Substitutions in a minibinder against CpaE

The target is the pilus assembly protein CpaE from Chloroflexota, possibly a single domain of it.

Target sequence: MIAPTLAKQLKEAGLVWDPQLHDFFMVPEPNLEDRVFVLADLQAYLELYQGRPVVTFHGTAEWALDYILQSEVIWMPTDAQLREILVGLVPGLVLRHTPPAGYTCTIRLAGQTVSFAADQASDAYGQALLHLMQTQQVDERVN

Starting binder sequence: MEKYSKRSLAFYVLDLKNNSAYIVLLYKREDGEIVVYKLEDGEVIELKAEGEYKDFVDSLKRFFKRQLEKMQ

All structures and binding effects described here are computed predictions, not measurements.

The first design makes the substitution E43K in the binder's fourth strand, where E43 has no stable contact with the target. Predicted binding is essentially unchanged, and the starting sequence remains the parent, the best design so far. K43 also stays off the target, which probably explains why reversing the charge matters little.

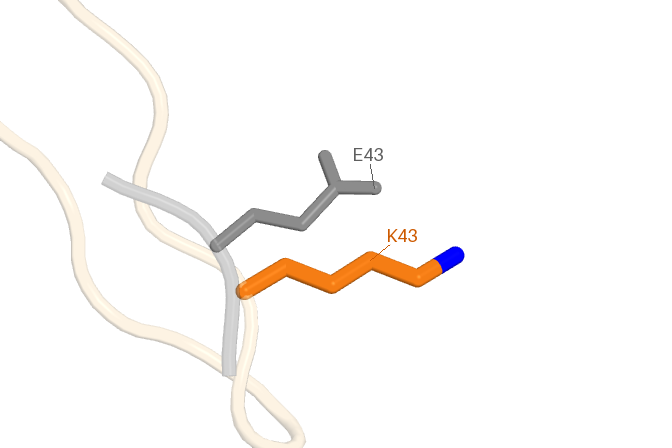
E43K, with the old side chain gray and the new one orange; target residues, blue in close-ups, are too distant to appear here. Throughout, dashed lines are the polar contacts of just the one model drawn; a bond that most other predictions lack is treated as absent in the text.

On the same strand, V44L lengthens a side chain that rests on target P53 and V55. Predicted affinity holds steady, and the parent stays. Leucine touches only V55, so its extra carbon seems to add no useful packing.

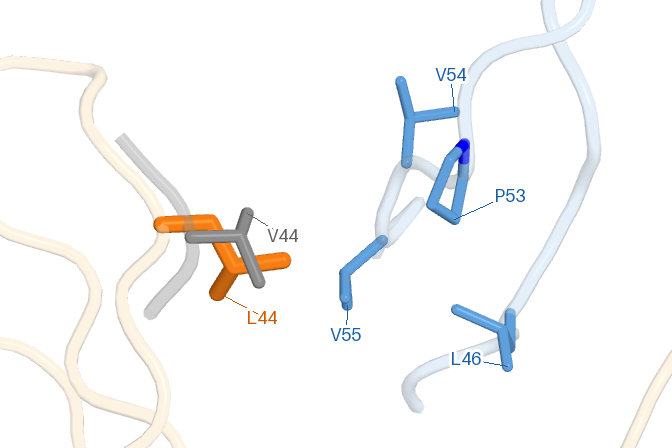
V44L beside target L46, P53, V54 and V55.

Y27F removes the hydroxyl from a binder loop residue lying against target L46. The modelled interface is about as good as before, and the substitution is not kept. F27 contacts target Y45 as well as L46, suggesting that the ring suffices in this pose.

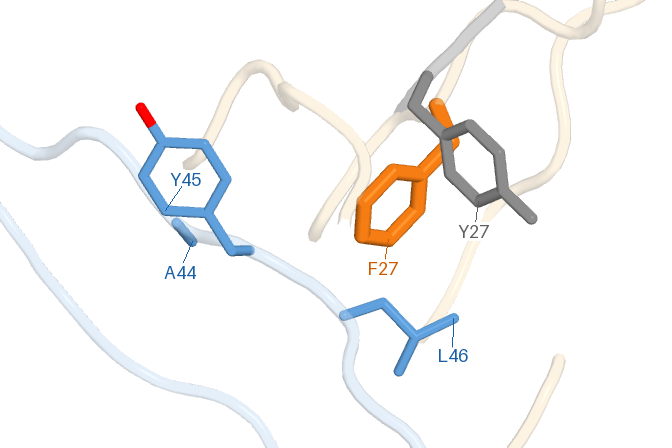
Y27F with target A44, Y45 and L46.

Y37F makes the same exchange in the binder's third strand, also against target L46. Predicted binding hardly moves, leaving the parent in place. Phenylalanine preserves the contact, so the hydroxyl appears dispensable.

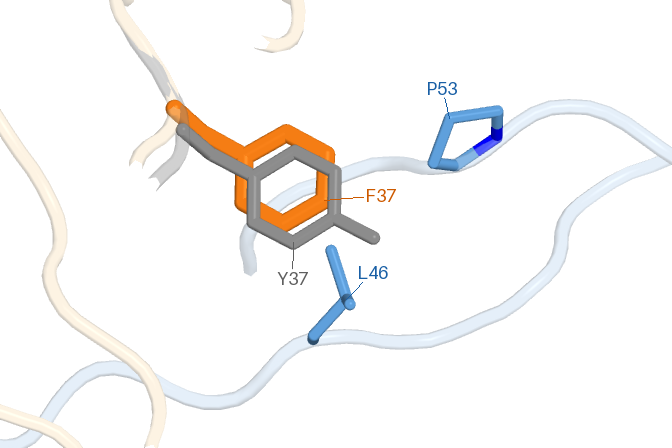
Y37F near target L46 and P53.

The next design pairs S59N and K70R in the binder's second helix. S59 hydrogen-bonds to target N31 and touches L32, while K70 lies on target Y67 and L69. The pair is predicted to weaken binding and is dropped. N59 bonds to the target's P30 backbone in place of N31, and R70 trades packing on Y67 for a bond to its backbone. Either exchange could be responsible.

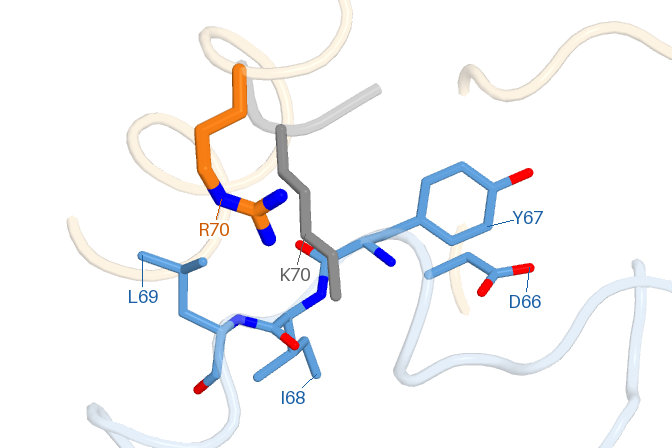
K70R with target D66, Y67, I68 and L69.

E2S alters a binder loop residue with no lasting target contact. It comes with Y12F in the first strand, where Y12 pairs backbones with target V38 and touches V38, A40 and L42. Predicted affinity is similar, and neither is adopted. S2 remains free, while F12 retains only the V38 interactions. Backbone pairing needs no hydroxyl, which may explain the tolerance.

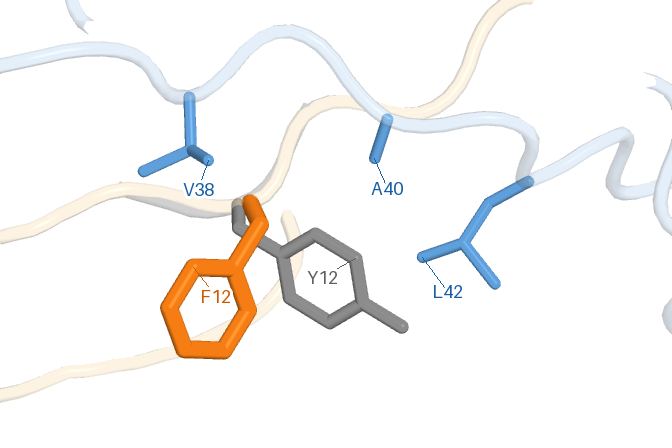
Y12F beside target V38, A40 and L42.

L14Y and L25F put rings into the binder's first and second strands. L14 contacts target F24, V36 and V38 and pairs backbones with V36; L25 contacts target A44, L46 and V55. Predicted binding stays level, so the parent stands. Y14 gives up only the packing on V36, and F25 keeps the same partners. Both sites apparently accommodate larger, mostly nonpolar groups.

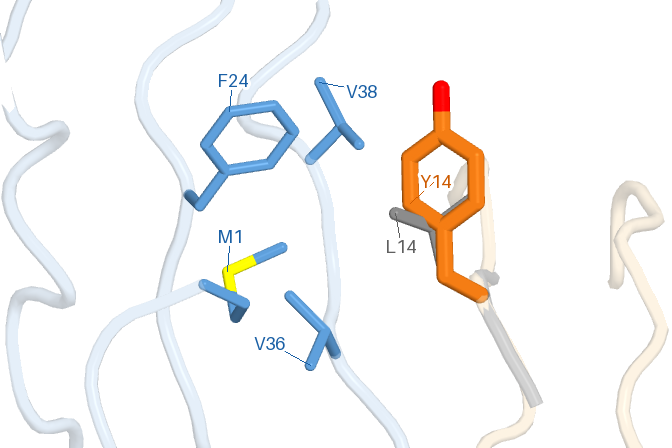
L14Y among target M1, F24, V36 and V38.

L14Q makes that first-strand leucine polar, while S59K replaces the binder serine bonded to target N31. Predicted binding is much weaker, and both are discarded. The binder cannot be placed reliably, so its new contacts are unknown. An amide on a hydrophobic patch and the loss of serine's hydrogen bond are both plausible costs.

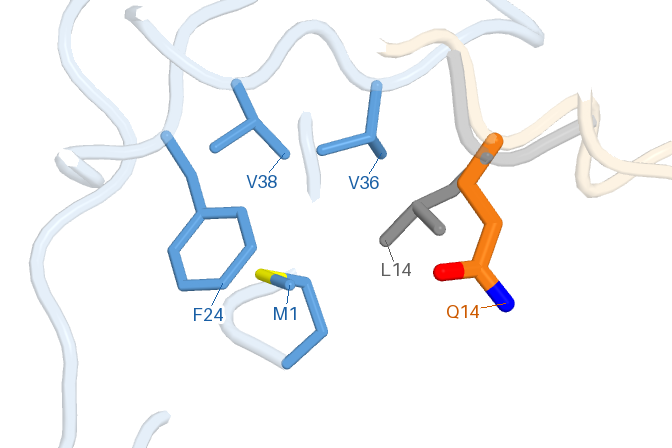
L14Q with target M1, F24, V36 and V38.

K70S shortens the binder lysine that lies across target Y67 and L69. It is expected to leave affinity about the same and is not carried forward. Serine touches L69 and bonds to the Y67 backbone, as arginine did. A long, charged side chain thus seems unnecessary, hinting that S59N was the costlier half of the earlier pair.

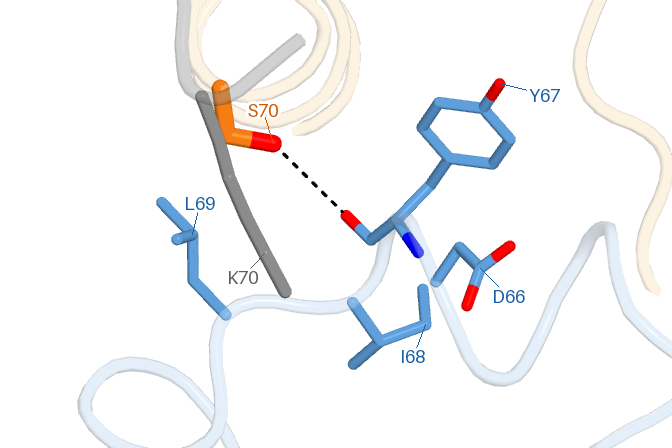
K70S beside target D66, Y67, I68 and L69.

L14A trims the binder leucine on target F24, V36 and V38, and F63M replaces a second-helix ring resting on target V27 and V73. Predicted affinity decreases, and the parent is retained. No dependable model of the complex emerges. Reduced hydrophobic burial is a likely cause, though it cannot be assigned to either site.

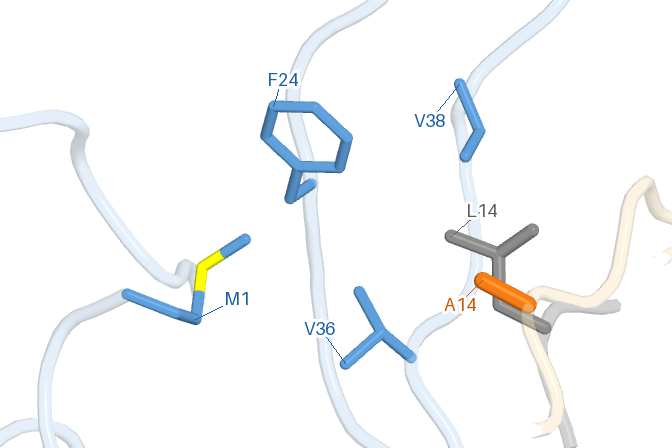
L14A near target M1, F24, V36 and V38.

R62K and F63I change neighbors in the binder's second helix: R62 only grazes target E29, and F63 sits on V27 and V73. The modelled interface is no better or worse overall, so neither is kept. K62 forms a salt bridge with E29, and I63 contacts V27 and E29. Meanwhile binder R66 loses its bridge to E29, and binder Q67 its hydrogen bonds to target L69 and E72, so gains and losses may cancel.

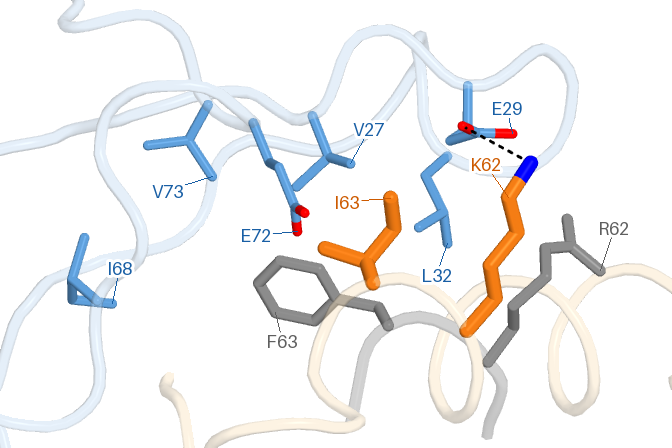
F63I and R62K with target V27, E29, L32, I68, E72 and V73.

K17I changes a binder loop residue that brushes target D34, and F56Q replaces a second-helix ring set against target L32 and R35. Together they are expected to reduce affinity sharply, and the parent stays. The pose is too uncertain to reveal contacts. Losing the ring seems the likelier cause, given its closer involvement with the target, but neither substitution is tested alone.

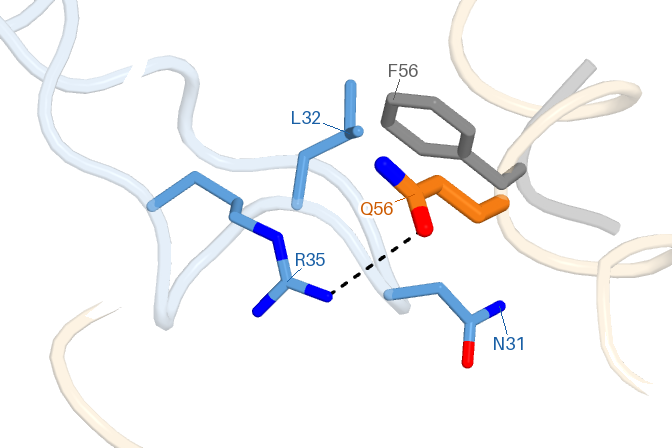
F56Q beside target N31, L32 and R35.

L26P places proline in the loop after the binder's second strand, where L26 makes no persistent target contact. Predicted binding is much stronger, and this design becomes the parent. P26 does not engage the target either, but contacts shift elsewhere. Binder S5 gains a hydrogen bond to target Q43, binder S8 meets Q43 too, and binder K6 reaches target Y67. Binder S8 and A10 now pair backbones with target A44 and L42, respectively, although some first-strand packing is lost. Proline restricts backbone rotation, so it may favor a loop shape that seats the binder better.

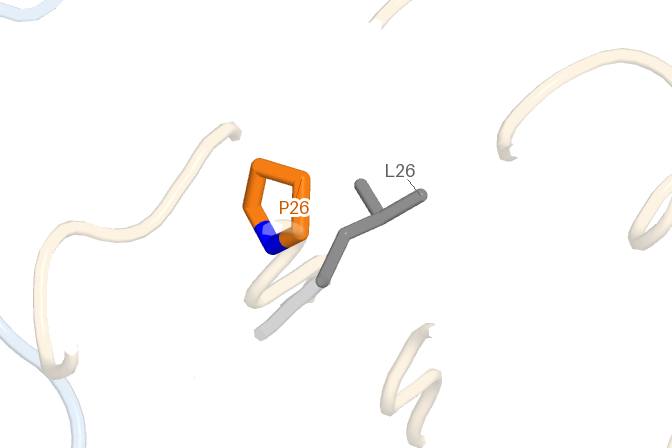
L26P, with the old binder overlaid on the new pose and no target residue near enough to draw.

On this parent, A10Q enlarges a first-strand residue that pairs with target L42 and touches A44. Alongside it, R66E reverses a second-helix charge that bridges to target E29 and E72. The modelled interface deteriorates greatly, and both are rejected. Q10 still bonds to the L42 backbone and touches Q43 and A44, but E66 disengages, and the binder's first helix loses contacts with target Q43, A44 and Y67. Repulsion between glutamates and crowding by glutamine could both contribute.

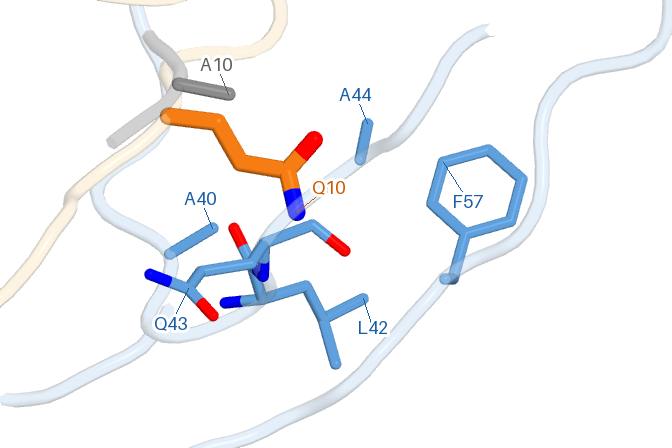
A10Q among target A40, L42, Q43, A44 and F57.

V44L returns in the proline-bearing parent, where binder V44 touches target V54 and V55. This time predicted affinity decreases, so valine stays. Leucine again contacts only V55, and binder S5 and S8 lose their hold on target Q43. The shifted pose may have less room for a side chain that was tolerated before.

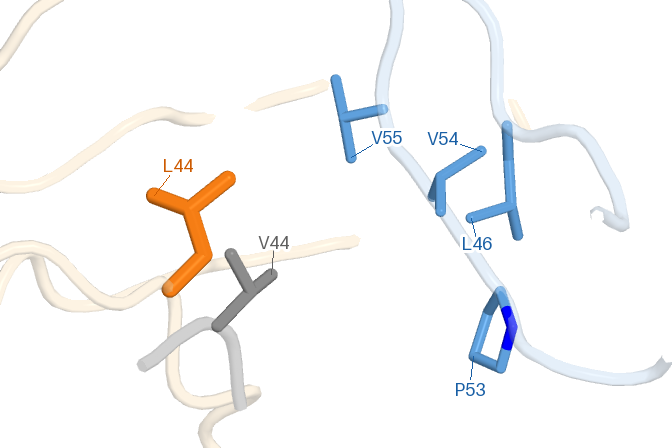
V44L with target L46, P53, V54 and V55.

Another design combines Y12F and E43K. Binder Y12 now pairs with target V38 and lies against V38, A40, L42 and F57, while binder E43 remains off the interface. The combination is predicted to strengthen binding and is kept. F12 preserves the tyrosine's contacts, K43 finds no stable partner, and binder Y27 gains a hydrogen bond to the target's Y67 backbone. The local contacts do not explain the gain, and neither substitution can be credited alone. Both appeared in neutral designs earlier, suggesting that their effect depends on each other or on the parent.

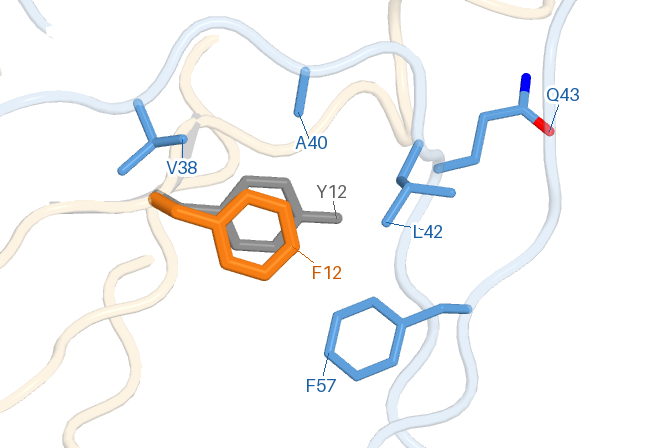
Y12F beside target V38, A40, L42, Q43 and F57.

The best design overall carries Y12F, L26P and E43K, and its predicted binding is much stronger than that of the start.

Final binder sequence: MEKYSKRSLAFFVLDLKNNSAYIVLPYKREDGEIVVYKLEDGKVIELKAEGEYKDFVDSLKRFFKRQLEKMQ

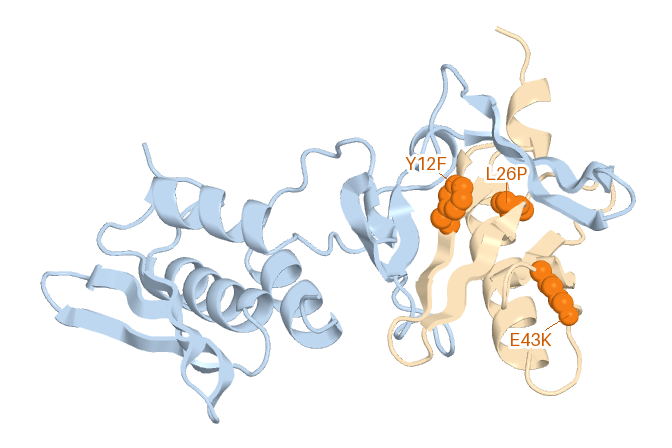
The final complex, with the target pale blue, the binder pale orange and side chains that differ from the start as orange spheres.

Against this target, the predictions favor backbone pairing supported by hydrophobic side chains. Binder S8, A10, F12 and L14 pair with target A44, L42, V38 and V36, respectively. Position 12 suits an aromatic ring, and position 14 a sizeable group such as leucine or tyrosine. In the binder's second helix, the favored pattern is a ring at 56 against target L32 and R35, serine at 59 bonding to target N31, a bulky hydrophobe at 63, and a positive charge at 66 facing target E29 and E72. Binder position 70 is more permissive. Proline at 26 gives the largest predicted gain, apparently by an indirect effect on the pose, and valine is then preferred to leucine at 44.

The predictions argue against a small or polar side chain like alanine or glutamine at binder position 14, glutamine at 10 or 56, longer residues at 59, methionine at 63 and an acid at 66, though each of these warnings rests on paired substitutions.